Side-chain replacements in an antibody Fv against a Marinobacterium HMA domain

The target is an HMA (heavy-metal-associated) domain-containing protein from Marinobacterium, and the binder is an antibody Fv. Structures and binding effects here are all computed, and only experiment could confirm them.

Target sequence: MTHEYHFNLVGVSCGGCVKTIETRFAASGEVASAEFDLASKTVIVRTAASSEAIIDLIQDAGYNARLEE

Starting Fv: VH: QVQLQESGPGLVAPSQSLSITCTVSGFSVSDSRFNWVRQPPGKGLEWLGMIGISGRTNYNSALKSRLSISKDNSKSQVFLKMNSLHTDDTARYYCARTRYGTIEYWGQGTTVTVSS VL: DIVLTQSPASLSASVGETVTITCRASGNINLLIAWYQQKQGKSPQLLVYYNDDLADGVPSRFSGSGSGTQYSLKINSLQPDDFGSYYCQHTAKESTFGGGTKLEIK

Folding the sequences together gives this model.
Amino acid sequence: MTHEYHFNLVGVSCGGCVKTIETRFAASGEVASAEFDLASKTVIVRTAASSEAIIDLIQDAGYNARLEE
Amino acid sequence: QVQLQESGPGLVAPSQSLSITCTVSGFSVSDSRFNWVRQPPGKGLEWLGMIGISGRTNYNSALKSRLSISKDNSKSQVFLKMNSLHTDDTARYYCARTRYGTIEYWGQGTTVTVSS
Amino acid sequence: DIVLTQSPASLSASVGETVTITCRASGNINLLIAWYQQKQGKSPQLLVYYNDDLADGVPSRFSGSGSGTQYSLKINSLQPDDFGSYYCQHTAKESTFGGGTKLEIK
Repeated sequence: MTHEYHFNLVGVSCGGCVKTIETRFAASGEVASAEFDLASKTVIVRTAASSEAIIDLIQDAGYNARLEE
Repeated sequence: QVQLQESGPGLVAPSQSLSITCTVSGFSVSDSRFNWVRQPPGKGLEWLGMIGISGRTNYNSALKSRLSISKDNSKSQVFLKMNSLHTDDTARYYCARTRYGTIEYWGQGTTVTVSS
Repeated sequence: DIVLTQSPASLSASVGETVTITCRASGNINLLIAWYQQKQGKSPQLLVYYNDDLADGVPSRFSGSGSGTQYSLKINSLQPDDFGSYYCQHTAKESTFGGGTKLEIK
């Protein structure tokens, strides 16, 4: 089953941050799609994985994320 | 109910190796990032390292040549190994689970004394 | 490598007072900070994460704030149960803790 998660990114300030996270997402094979908005510091992720697994990938990239309601 | 229980040797001689097992119940080890943190008697907290959901590890750079963290998802266990012990490695060792990107659940810790 | 300098190292205060503990980072940590309380003989407990979010069950008299390299934990109206040690943590790839602040009665 595919979930849609909305995250607020923490520790992100630039486009290089987004590319680092995207690289980690791609390497994992866990992310079906990710739509970033750097101005609002958010990302919408579609995945079969848990939200904790996605947060773990963001942490591996050097950042953090808060799951929205 | 989430529980983390550390089990270690208690007393170890200098130059030997330390092995500590964290046994996890109430959730799957495969679902969370885990950290090891130690605290020498009367002193502050020192982060040792972590193991992520994918099995990726990262270590305190000052200690990484002596540390190894691993896990066994089928046994619900996380492991810490530290080589070449010194008396300064005497501490309480904690296993801790990350939730929402932050350490939220701590074990009781296990005390390890390094003494001849 | 980020170094966290926590101050003061110890602090004496009375019940009902307001205290502030600071954590200064050697470089910009972009709100990637958490605060923990540790009572004597106990494991640490999370108080604040992401700079200013309270953990579940933490009273609102605790608050975190800051940006860049300067961060603070404020405790309003100290209660007897608040005495103990407090630690900040940089919650990044390689994590570090501050040196701690011991908060004592009187």

Numbering is sequential along each chain. The target site includes an acidic helix carrying E52, D56, Q59 and D60, with R24 on another helix, plus strand residues V10 and N64 to R66 and the loops at G11 and G62. The heavy chain mainly faces the helices, the light chain the strands and loops. Each mutant is built on, and compared with, the best so far, called the working design.

1. With light L32S, the Fv is predicted to bind more tightly. In CDR-L1, leucine lies against target V10, G11, Y63 and N64, whereas serine hydrogen-bonds to N64. Heavy G101 loses its bond to N64, but heavy R33 gains one to target Q59, and heavy R56 pairs with target D60. The benefit may therefore come from the whole interface resettling. This becomes the working design.

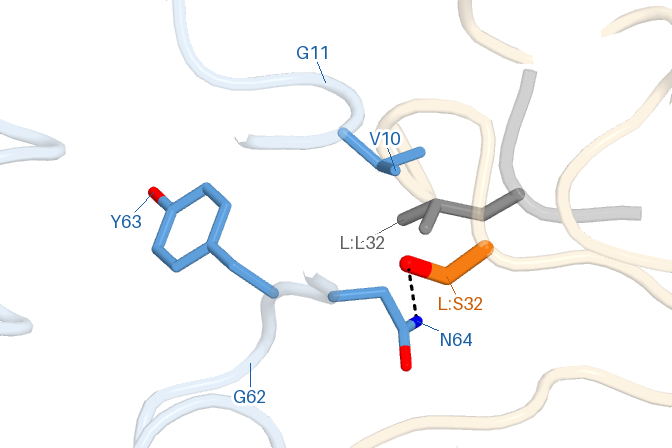
Light L32S beside target V10, G11, Y63 and N64, with the old side chain gray, the new one orange and target residues blue. Dashes in these pictures mark polar contacts in a single prediction; some don't hold up in repeat predictions, and the text doesn't count them.

2. For heavy R56Y + light T91D, the computed verdict is a gain. The CDR-H2 arginine pairs with target D60 but sits near the like-charged target R24. Tyrosine rests against D60 without that charge, and heavy S54 now hydrogen-bonds to R24. In CDR-L3, aspartate gives up threonine's hydrogen bonds to target Q59 and N64, while heavy G101 regains N64. Relieved repulsion is a plausible reason, though neither replacement is tested alone. Both are carried forward.

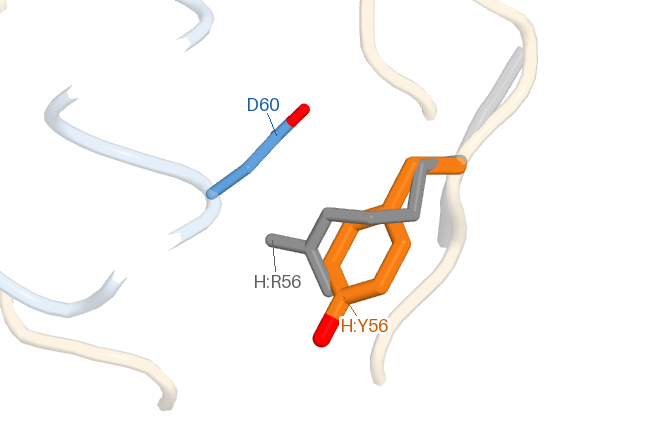
Heavy R56Y beside target D60, with the old binder laid onto the new pose.

3. Applied to the working design, light S32F is neutral for predicted binding. Serine by now only grazes the target, while phenylalanine spreads over target N8 to V10 and N64 to R66. Backbone hydrogen bonds from heavy G101 to target Q59 and light N30 to target G11 disappear as other bonds form, so gains and losses may cancel. Serine stays.

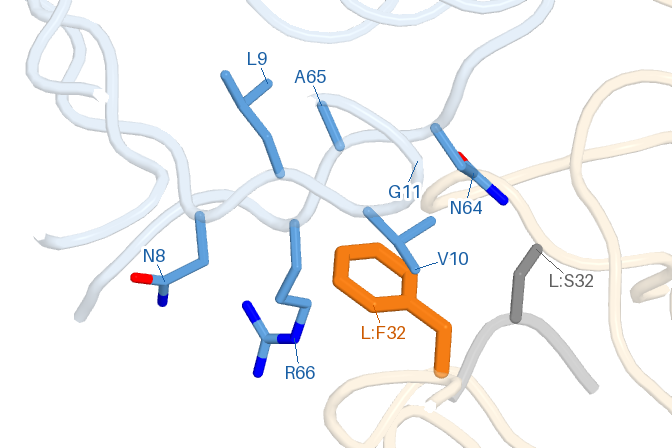
Light S32F beside target N8 to G11 and N64 to R66.

4. The light K93R mutant is expected to bind about as well as the working design. The CDR-L3 lysine lies against target A61 and G62; arginine keeps the charge and hydrogen-bonds to the backbone of target D60 and A61. Those bonds bring no evident advantage, and lysine remains.

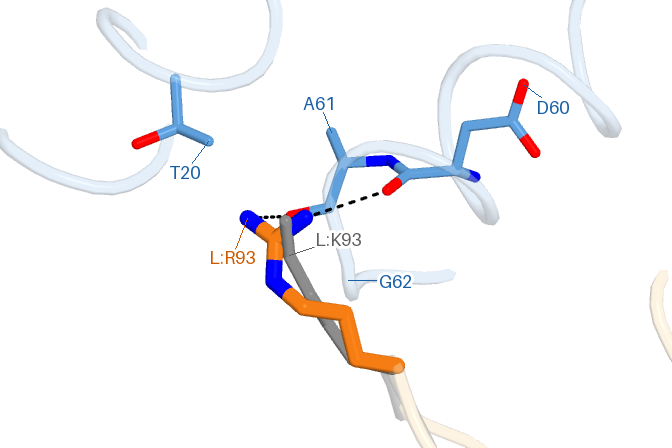
Light K93R beside target T20, D60, A61 and G62.

5. With heavy G101H + light Y50D, predicted binding is far weaker, and no reliable pose emerges. In the working design, the CDR-H3 glycine's backbone bonds to target Q59 and N64, and the CDR-L2 tyrosine covers and hydrogen-bonds to target A65 and R66. Histidine may crowd a close backbone approach, and aspartate removes the aromatic surface. Either could be responsible, and both are dropped.

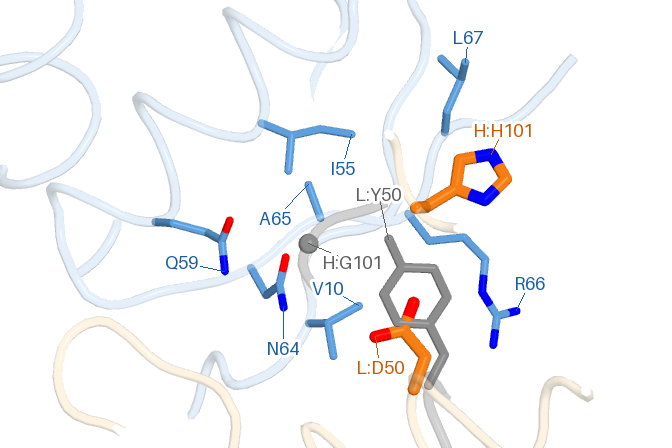
Heavy G101H + light Y50D laid onto the earlier pose, near target Q59 and N64 to R66.

6. For light D52R, the computed verdict is neutral. The CDR-L2 aspartate forms a salt bridge with target R66, while arginine finds no lasting partner. That bridge appears dispensable, perhaps because light D53 also pairs with R66. The working design is unchanged.

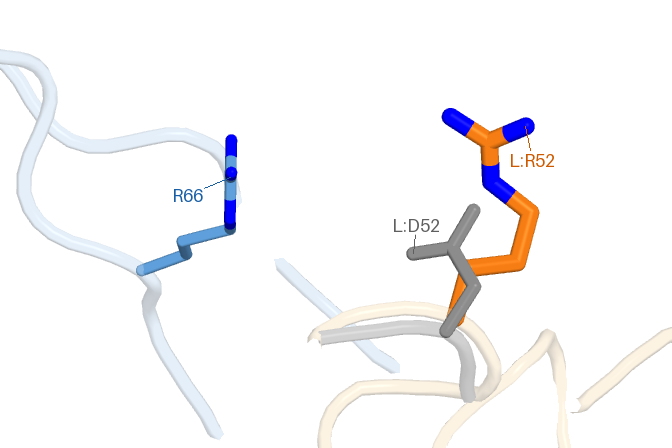
Light D52R near target R66.

7. Heavy I53N disfavors binding in the prediction. The CDR-H2 isoleucine lies against target A53 and D56. Asparagine keeps the backbone hydrogen bond and contact with D56 but loses A53, and light N30 also lets go of target G11. Even this acidic helix seems to offer a nonpolar patch better suited to isoleucine, which is kept.

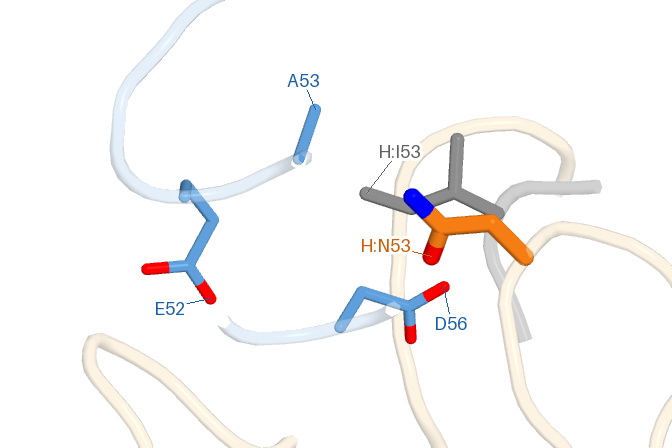
Heavy I53N beside target E52, A53 and D56.

8. The heavy G52N + light K93Y mutant is expected to bind far less tightly. The CDR-H2 glycine only brushes target D56; asparagine hydrogen-bonds to target D60. Tyrosine also settles on D60, leaving lysine's place against target A61 and G62. Meanwhile heavy Y56 loses D60 and heavy S54 loses target R24. The newcomers may displace useful contacts, but their effects cannot be separated. Neither is kept.

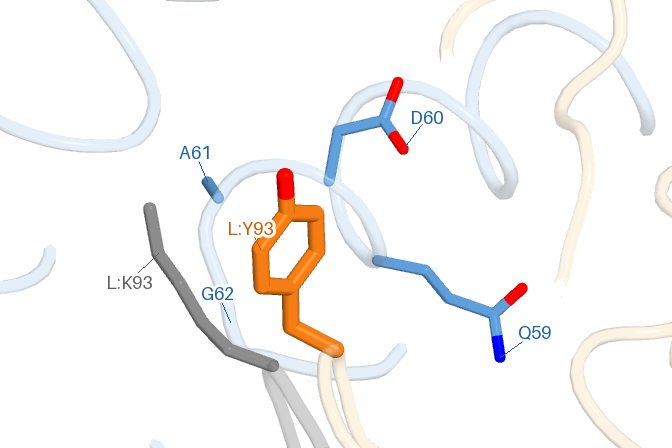
Light K93Y beside target Q59, D60, A61 and G62.

9. With heavy S54T + light Y50F, the Fv is predicted to bind much as before. Threonine preserves serine's hydrogen bond to target R24. Phenylalanine loses tyrosine's bond to the target A65 backbone, but lies across target V10 and N64 to R66 and keeps the backbone bond to R66. In this pairing, the ring seems sufficient without its hydroxyl. The working design stands.

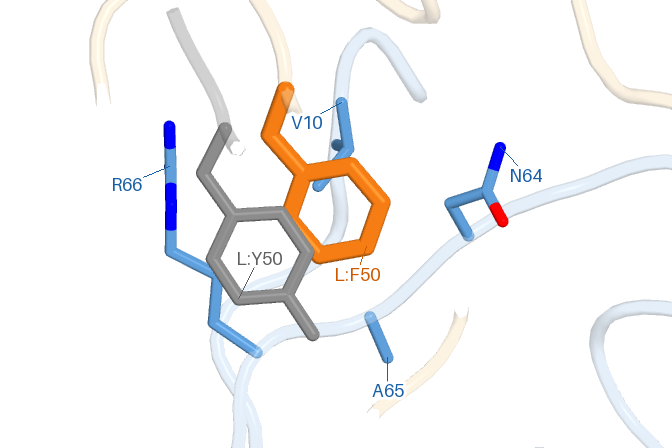
Light Y50F beside target V10, N64, A65 and R66.

10. For heavy R33E, the computed verdict is a large loss, with no dependable pose. The CDR-H1 arginine forms salt bridges with target D56 and D60, bonds to the D56 backbone and leans on target Q59. Glutamate would face those carboxylates with a negative charge, probably turning attraction into repulsion. Arginine stays.

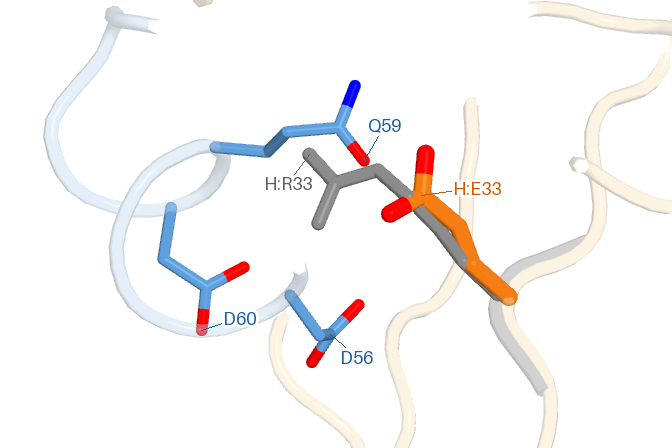
Heavy R33E laid onto the earlier pose, near target D56, Q59 and D60.

11. Applied to the working design, light S32P + light Y50N strongly disfavors predicted binding, leaving the pose uncertain. Serine makes only glancing contact with target V10, G11 and N64, but proline could distort its loop. Asparagine removes the ring covering target A65 and R66. The loss cannot be assigned to either alone, and both are discarded.

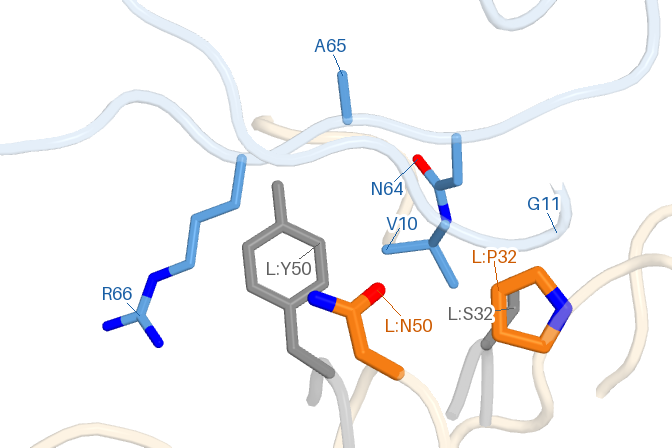
Light S32P + light Y50N near target V10, G11 and N64 to R66.

12. The heavy T98D + light Y50F mutant is expected to bind far less tightly. The CDR-H3 threonine skims target E52 and Q59, whereas aspartate puts a like charge near E52. Heavy R33 shifts toward E52 and loses target D60. Phenylalanine again gives up the bond to target A65 while covering the strands. Since it is tolerated in mutant 9, suspicion falls on the aspartate, although that is not tested alone. Neither is retained.

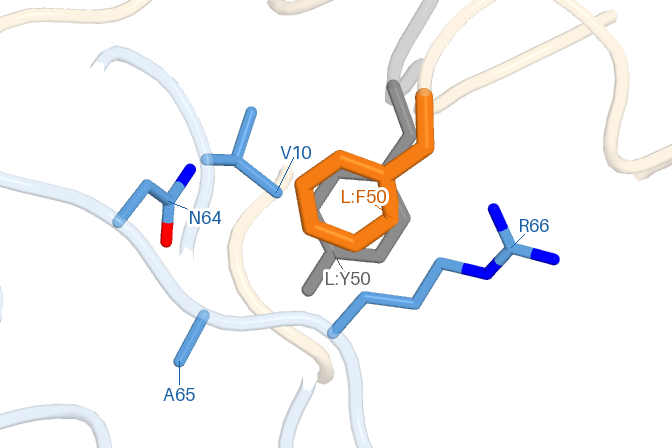
Light Y50F beside target V10 and N64 to R66.

13. With light L31R, predicted binding is essentially unchanged. Leucine and arginine alike hardly reach target V10, so this CDR-L1 side chain seems peripheral. Neighboring light N30 loses its backbone bond to target G11 without evident cost. Leucine remains.

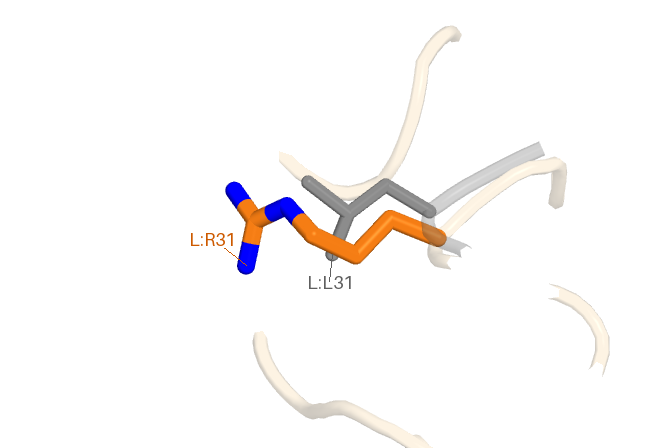
Light L31R, with no target residue close enough to be drawn.

14. For heavy Y100R, the computed verdict is a gain. Both residues bond to target E52 through their CDR-H3 backbone, and light K93 loses contact with target A61, so the contacts do not explain the result. Extra positive charge near the acidic helix may help, though no new salt bridge appears. This becomes the working design.

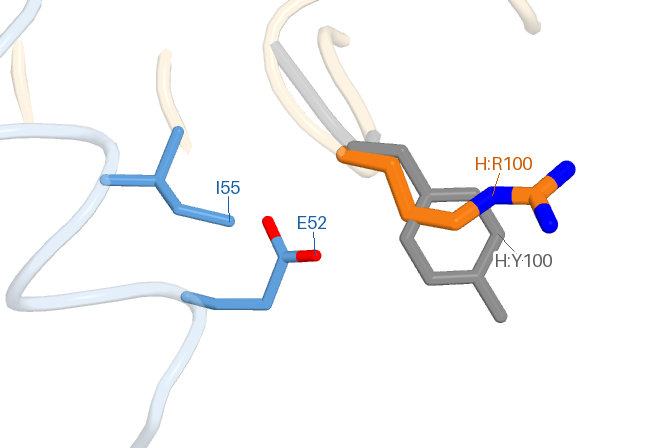
Heavy Y100R near target E52 and I55.

15. Applied to this working design, light K93R is neutral for predicted binding. Lysine now only skirts target D60, A61 and G62, and arginine hydrogen-bonds to the A61 backbone. As in mutant 4, these basic residues seem interchangeable, and lysine stays.

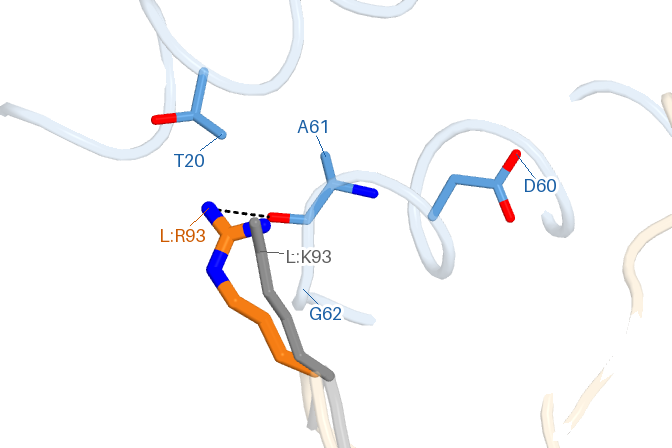
Light K93R near target T20, D60, A61 and G62.

The best design overall is mutant 14, carrying heavy R56Y + heavy Y100R + light L32S + light T91D. It is predicted to bind far better than the starting Fv, with a confidently modelled interface.

Final Fv: VH: QVQLQESGPGLVAPSQSLSITCTVSGFSVSDSRFNWVRQPPGKGLEWLGMIGISGYTNYNSALKSRLSISKDNSKSQVFLKMNSLHTDDTARYYCARTRRGTIEYWGQGTTVTVSS VL: DIVLTQSPASLSASVGETVTITCRASGNINLSIAWYQQKQGKSPQLLVYYNDDLADGVPSRFSGSGSGTQYSLKINSLQPDDFGSYYCQHDAKESTFGGGTKLEIK

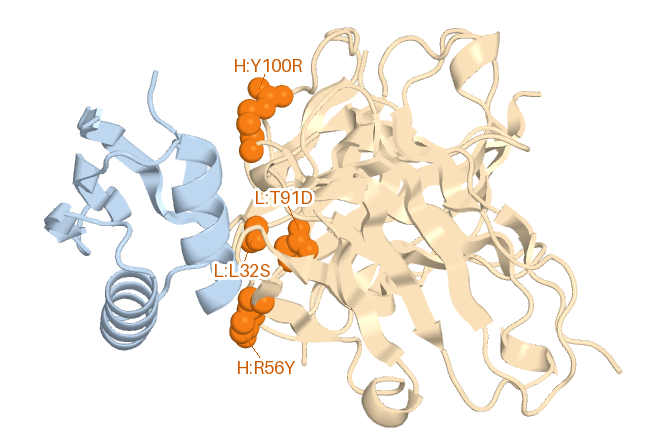
The final complex, with the target pale blue, the binder pale orange and side chains that differ from the start as orange spheres.

The predictions favor a binder that meets the acidic helix with positive charge: heavy R33 against target D56 and D60, and arginine over tyrosine at heavy 100 near target E52. They also favor nonpolar heavy I53 against target A53. Near target R24, the favored arrangement is uncharged, with heavy Y56 and a small hydroxyl side chain at heavy 54. Heavy G101 supplies backbone bonds to target Q59 and N64, and an aromatic ring at light 50 covers target A65 and R66, with light D53 pairing with R66.

Light 31 and 52 tolerate arginine, light 93 takes either lysine or arginine, and light 32 takes serine or phenylalanine. The predictions argue against glutamate at heavy 33 and asparagine at heavy 53. On the weaker evidence of paired replacements, they also discourage an acid at heavy 98, side chains on heavy G52 or G101, proline at light 32, tyrosine at light 93 and a small polar residue at light 50.